# Substitutions at a Nanobody's Interface with a YbaK Domain Protein

The starting design is a nanobody that lays its third binding loop, CDR3, along a strand of its target, a YbaK/aminoacyl-tRNA synthetase-associated domain-containing protein from Burkholderiaceae. Nothing here is measured in a laboratory: structures are predicted, and each effect is judged from the modelled interface.

Target sequence: MQGKDEVLKLLEDREIPFSCEEHDSVRNMTESAMLTLSVAGARCKNLLLQNKKGHYFLIVTTATKSLDLTGIAETIDSKRLSFASADTLFELLGIRTGALSPLALVNDEAKRVRLVIDAELTGEEIFLFHPLENNASVSLSRGALDAFLRSIGHPADWLPLAARKSD

Starting nanobody: QVQLQESGGGLVQAGGSLRLSCAASGSDFSDLEFGWYRQAPGKQRELVAAIEEDGKTKYANSVKGRFTISRDNAANTVYLQMNSLKPEDTAVYYCNVISTRSSKGRYIYWGQGTQVTVSS

The two are predicted to dock like this:
């Protein structure tokens, strides 16, 4: 499995522009929101979902949206969705909880994971993603993200993702 | 991976001087740009001074003429000489380094910070 250094070298070798900033480890979106960074970008929530048929989905959404898994299952034409375990996350992508991002798809050579990005994020020009470790953040333009995904054969589906009615 | 070690902070009376140091160690980087930033309580981190690999410098207006940034290329160390210190210079001072390993990749590393306190 490739790690932080390998994915950053891939970005360099494919001439994909990025900035990488090291920082203290962050475990969740609350800690991420309190983190001071010099690089720009939208902070995203990244979740690995699965169904009982063995299909996996990496869901990328806004930092604050609470997802309606039933609504999302309908949107992506899937059976009932649940969160993948930490063991499944490590087995599939070689990362721990809290370090998940589209950059981890470099380890999905068998294309077992479908990437779905919330259409709400089309309004963002720059994104922040962890480079397989939660003590660094990579700043990528939308064009750079797209170039990365193409270079690893992992195009994203940009779809509207249902939010849970809360509240 | 670059590691930064800051030193030289402390308590000083107004009008006094301090010299901060920041040594970089770890993986080799041929292109190092250093900066000093500061953050006072309740304020955003702000640039104080920066020095490029070729020695070109920048300063915040609030410190021009009082602070001098310099570097020792052989030691990958940057210094901040702070003269004529004022109470408003009180802050945690952070070193950063920016490494460019290719025309497309920027790597940004930070030190842990060193406290500077200027008493009136």
């Amino acid at each position: 499995m490739q790690g932080k250094d390998e994915v950053l070298k891939l970005l360099e070798d494919r001439e994909i522009p990025f900035s990488c900033e090291e920082h203290d480890s962050v475990r969740n979106m609350t800690e991420s929101a309190m983190l001071t960074l010099s690089v720009a970008g939208a902070r995203c929530k990244n979740l690995l979902l699965q169904n009982k048929k063995g299909h996996y989905f990496l869901i990328v959404t806004t930092a604050t949206k609470s997802l309606d898994l039933t609504g999302i299952a309908e949107t992506i034409d899937s059976k009932r969705l649940s969160f993948a375990s930490a063991d499944t996350l490590f087995e599939l992508l070689g990362i721990r909880t809290g370090a998940l991002s589209p950059l981890a798809l470099v380890n999905d050579e068998a294309k077992r994971v479908r990437l779905v990005i919330d259409a709400e994020l089309t309004g963002e020009e720059i994104f922040l993603f962890h480079p397989l470790e939660n003590n660094a953040s990579v700043s990528l333009s939308r064009g750079a993200l797209d170039a990365f995904l193409r270079s690893i054969g992992h195009p994203a589906d940009w779809l509207p993702l249902a939010a849970r009615k809360s509240d | 991976q670059v590691q930064l070690q800051e030193s030289g902070g402390g308590l000083v009376q107004a009008g006094g001087s301090l010299r901060l140091s920041c040594a970089a160690s770890g993986s080799d980087f041929s292109d190092l740009e250093f900066g000093w930033y500061r953050q006072a309580p309740g304020k955003q981190r702000e640039l104080v001074a920066a020095i490029e690999e070729d020695g070109k410098t920048k300063y915040a207006n609030s410190v021009k003429g009082r602070f001098t940034i310099s570097r020792d290329n052989a030691a990958n160390t940057v210094y901040l000489q702070m003269n004529s210190l004022k109470p408003e210079d009180t802050a945690v001072y952070y070193c950063n380094v920016i490494s460019t390993r290719s025309s497309k990749g920027r790597y940004i590393y930070w030190g842990q910070g060193t406290q500077v306190t200027v008493s009136s």

Numbering runs sequentially along each chain, without an antibody scheme. The binder's K104, R106 and I108 form backbone hydrogen bonds with the target's F18, C20 and E22, like neighboring strands in a sheet. Binder R101, S102 and Y107 meet E12 on a target helix, while framework W110 hydrogen-bonds to target E21. Each round modifies the template, meaning the best design so far.

## 1. R101N/I108H

Binder R101 forms a salt bridge with target E12, and I108 rests against target E21. What follows from R101N/I108H?

The pair is expected to hurt, so the template stays. The variant cannot be placed reliably. Asparagine cannot keep the salt bridge and histidine is more polar than isoleucine, so either could be responsible.

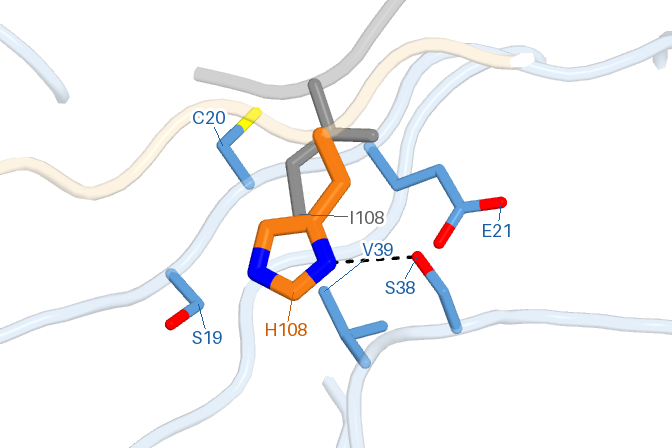
I108H near target C20, E21 and V39, with the old side chain gray, the new one orange and target residues blue. Only one of the repeated predictions is pictured each time, with dashes for its possible hydrogen bonds; the discussion ignores those that don't recur across predictions.

## 2. D54G/G105H/R106T

Binder D54 has no lasting contact, G105 only grazes target F18, and R106 lies against target S19. How does D54G/G105H/R106T fare?

It brings a predicted gain and becomes the template. H105 packs against target E12 and F18 and hydrogen-bonds to the I16 backbone, while T106 preserves the strand pairing. Binder K104 gains a salt bridge to target E15, though R101, S102 and Y107 lose some helix packing. Histidine plausibly fills vacant space, and threonine generally suits strands, but their contributions cannot be separated.

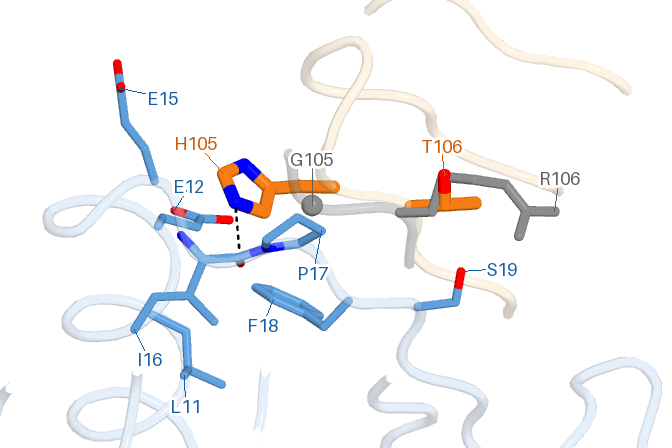
R106T and G105H beside target E12, I16, F18 and S19.

## 3. H105Y/T106Y/Y107N

Binder H105 bonds to target I16, T106 touches target S19, and Y107 covers target E12, F18 and C20. What does H105Y/T106Y/Y107N do?

The result is a large predicted loss, with no dependable pose. Asparagine is probably too small to replace the ring at 107, though the new tyrosines may contribute.

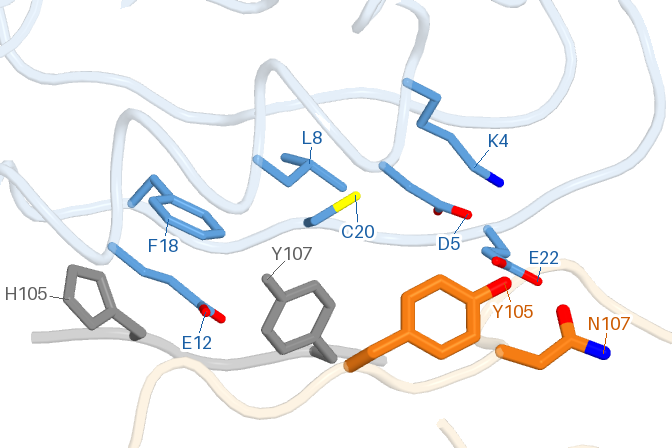
H105Y and Y107N, laid onto the template's pose, near target E12, F18 and C20.

## 4. T106M/Y107F/Y109M

Binder T106 and Y109 touch target S19 and E22 respectively, and Y107 hydrogen-bonds to target E12. Where does T106M/Y107F/Y109M lead?

It is computed to be strongly unfavorable, and its placement is uncertain. Phenylalanine lacks the hydroxyl for that bond, and two flexible methionines may further loosen the strand.

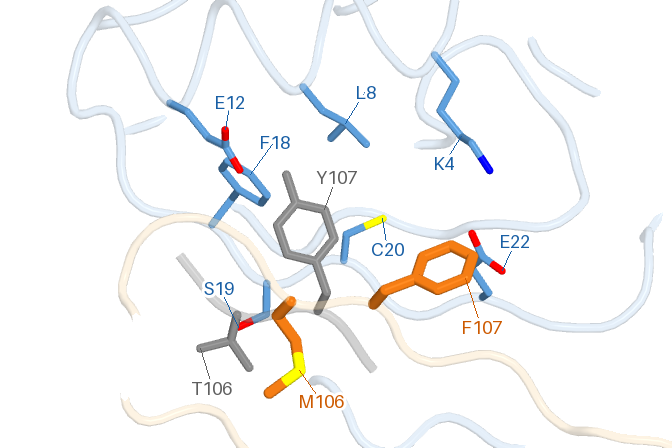
Y107F and T106M, overlaid on the template's pose, near target E12, F18 and S19.

## 5. R101L/Y107F/I108Y

Binder R101 and Y107 both engage target E12, while I108 meets target E21. What should we expect from R101L/Y107F/I108Y?

These substitutions are expected to hurt badly, and no reliable pose emerges. Removing both polar partners of target E12 is a plausible cause, as is the added bulk at 108.

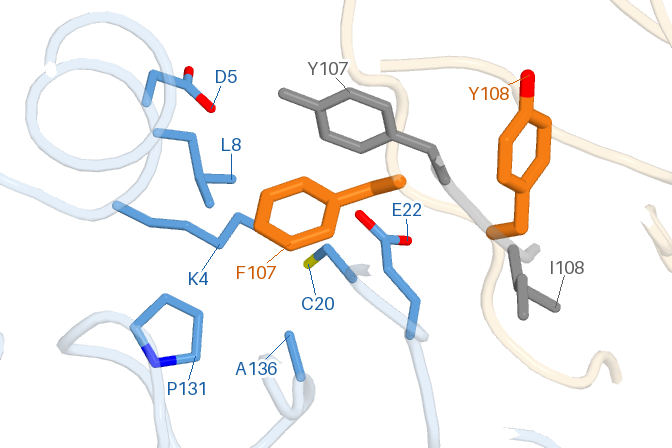
Y107F and I108Y, laid onto the template's pose, near target L8, C20 and E22.

## 6. H105M/T106Y

Binder H105 hydrogen-bonds to the target's I16 backbone, and T106 sits against target S19. How does H105M/T106Y compare?

It gives a predicted loss. M105 packs against target E12, E15, I16 and F18 but makes no hydrogen bond, and Y106 keeps threonine's contacts. Binder K104 also loses touch with target E15. Broader packing at 105 may not make up for the missing bond.

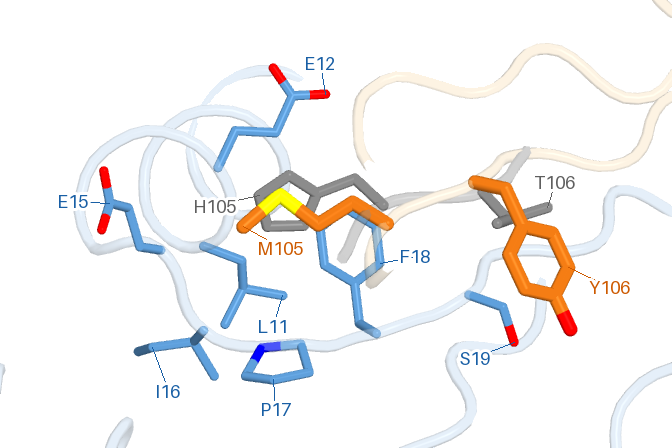
H105M and T106Y beside target E15, I16, F18 and S19.

## 7. T106D/I108K

Binder T106 and I108 pair with the target strand, their side chains over its S19 and E21. What happens when T106D/I108K makes both charged?

The change is computed to be highly unfavorable, leaving no trustworthy pose. Both original residues branch near the backbone, which favors an extended chain, so replacing them may weaken the pairing.

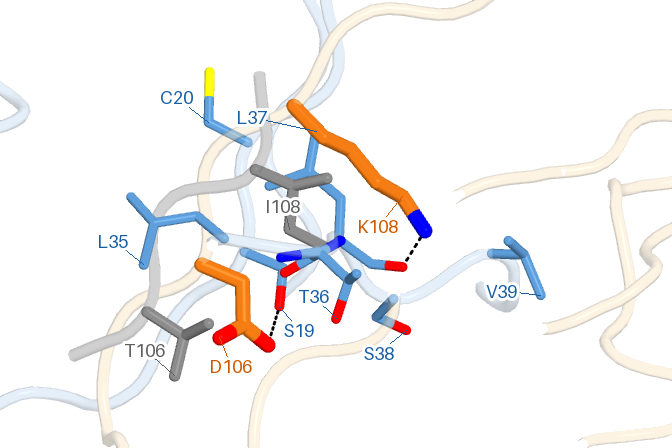
I108K and T106D near target S19, C20, S38 and V39.

## 8. Y107F/I108L

Binder Y107 bonds to target E12, and I108 leans on target E21. What comes of Y107F/I108L?

This pair is expected to hurt. F107 keeps the ring's packing but loses the hydrogen bond, while L108 retains isoleucine's contacts and also reaches target V39. The missing hydroxyl is the likeliest explanation, although leucine may share the cost.

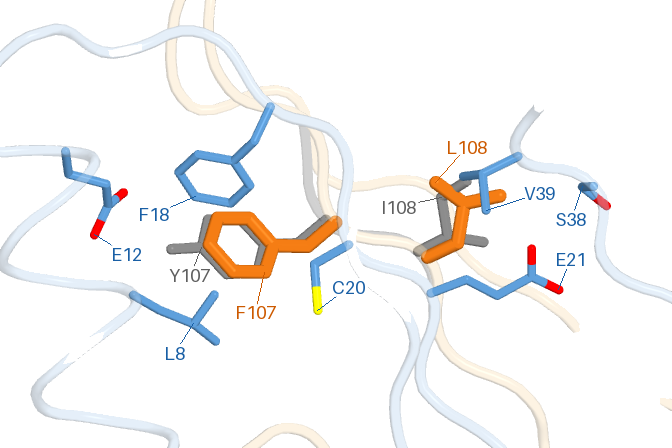
I108L and Y107F beside target E12, F18, E21 and V39.

## 9. K104R/Y107H

Binder K104 touches target P17 and forms a salt bridge with E15, while Y107 spans target E12, F18 and C20. Which way does K104R/Y107H go?

The predicted loss is large. R104 loses target E15, and binder H105 picks up target P17. H107 still hydrogen-bonds to target E12 but packs only against F18, suggesting that tyrosine's broad contact matters alongside its bond.

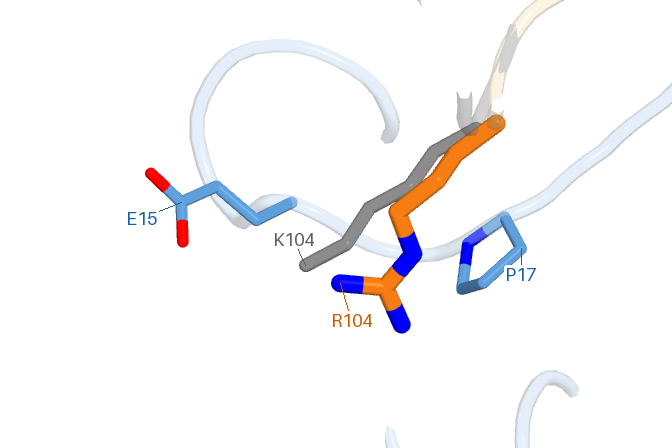
K104R beside target E15 and P17.

## 10. T100R/K104L

Binder T100 has no persistent contact, and K104 pairs its charge with target E15. What is the effect of T100R/K104L?

It is computed to be favorable, and both substitutions enter the template. L104 gives up the salt bridge but keeps the packing against target E15 and P17 and the backbone bond to F18. Binder H105 now reaches target P17 too. Nonpolar packing may suffice at 104, though R100 could contribute despite making no steady contact.

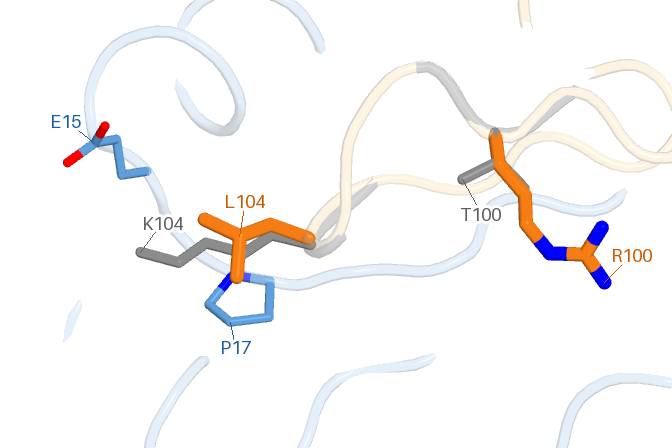
K104L and T100R, shown with target E15 and P17.

## 11. L104V/Y107F/I108F

Binder L104 lies against target E15 and P17, Y107 bonds to target E12, and I108 touches target E21. How does L104V/Y107F/I108F turn out?

It is expected to hurt considerably, and its position is unresolved. The absent hydroxyl may combine with shorter reach at 104 and extra bulk at 108.

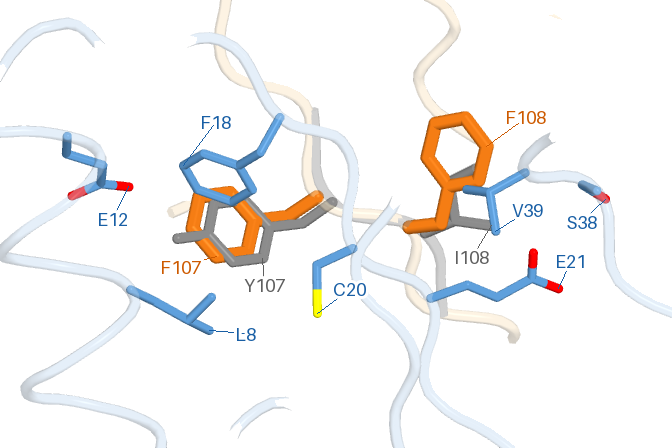
I108F and Y107F near target E12, F18, E21 and V39.

## 12. H105R/Y109N

Binder H105 nestles among target E12, I16, P17 and F18, and Y109 rests on target E22. What does H105R/Y109N bring?

A large predicted loss follows, without a dependable pose. Arginine may fit histidine's niche poorly, and asparagine offers less packing surface than tyrosine.

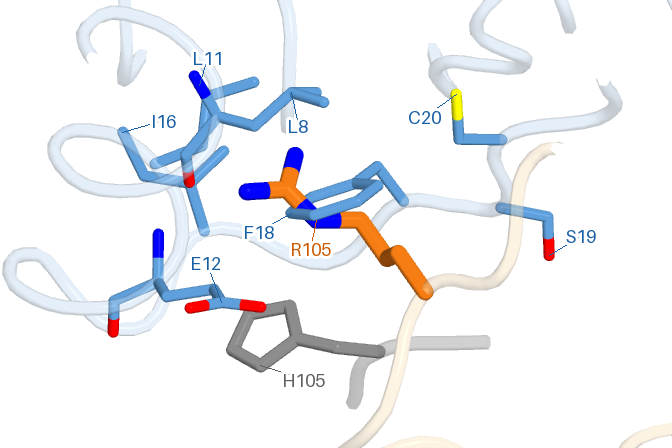
H105R, overlaid on the template's pose, near target E12, I16 and F18.

## 13. D31K/E52T

Binder D31 in CDR1 and E52 in CDR2 make no sustained target contact. What does D31K/E52T do?

It is computed to be about neutral and is not kept. Neither new residue engages the target steadily, and the result suggests that a more positive overall charge is not enough to help.

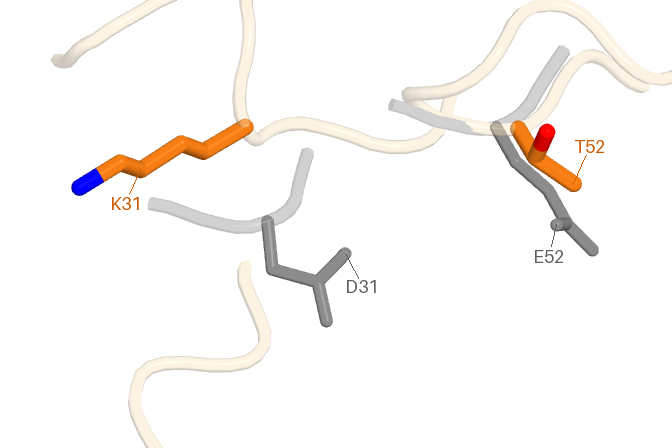
D31K and E52T, with no target residue close enough to draw.

## 14. L104M/T106N/Y107G

Binder L104 touches target E15 and P17, T106 meets target S19, and Y107 covers target E12, F18 and C20. What about L104M/T106N/Y107G?

The combination is computed to be very unfavorable and cannot be positioned with confidence. Glycine removes the ring and frees the backbone, which probably matters most, though its effect is not isolated.

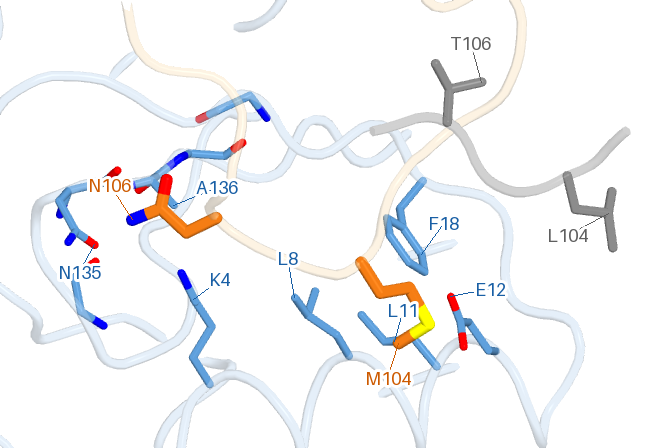
L104M and T106N, laid onto the template's pose, with target L8, E12 and F18.

## 15. H105W/T106L/I108V

Binder H105 packs against target E12, P17 and F18, while T106 and I108 sit over target S19 and E21. Where does H105W/T106L/I108V leave us?

It yields a predicted loss. The strand pairing persists, and W105 keeps the bond to target I16 but loses P17. Binder R45 gains a hydrogen bond to the target's T36 backbone. These small shifts do not clearly explain the result.

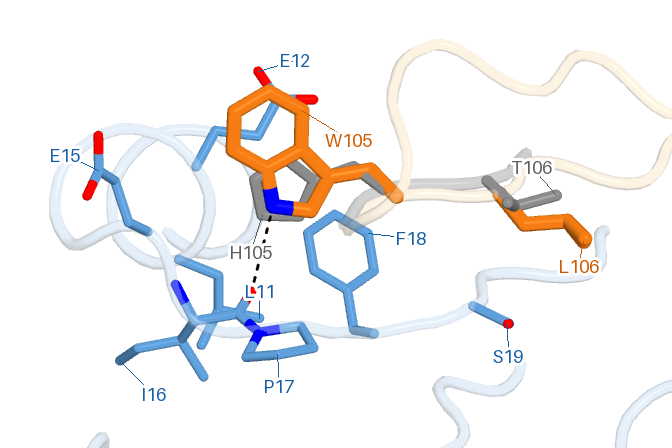
H105W and T106L beside target E12, I16, P17, F18 and S19.

## What the predictions favor

The best design is the template from round 10, carrying D54G/T100R/K104L/G105H/R106T. Its predicted gain over the start is large, and its interface is modelled with moderate confidence.

Final nanobody: QVQLQESGGGLVQAGGSLRLSCAASGSDFSDLEFGWYRQAPGKQRELVAAIEEGGKTKYANSVKGRFTISRDNAANTVYLQMNSLKPEDTAVYYCNVISRRSSLHTYIYWGQGTQVTVSS

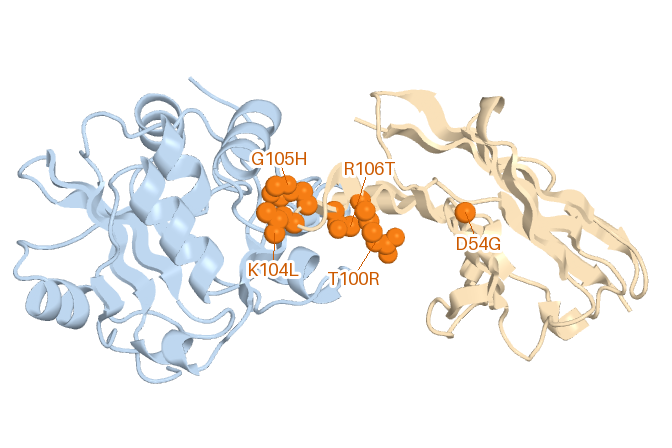
The whole final complex, with the target pale blue, the binder pale orange and side chains that differ from the start as orange spheres.

The predictions favor a CDR3 whose backbone, at 104, 106 and 108, pairs with the target strand from F18 to E22. Along it they prefer nonpolar leucine at 104, histidine at 105 for packing and a bond to target I16, and strand-forming threonine and isoleucine at 106 and 108. Binder Y107 supplies both a broad ring and a hydroxyl for target E12, which R101 also engages. Binder Y109 and W110 complete the interface at target E22 and E21.

Because substitutions always come in groups, these preferences are inferences. The predictions argue against replacing Y107 or I108, even conservatively, trading away H105, R101 or Y109, or placing charges at 106 and 108 together.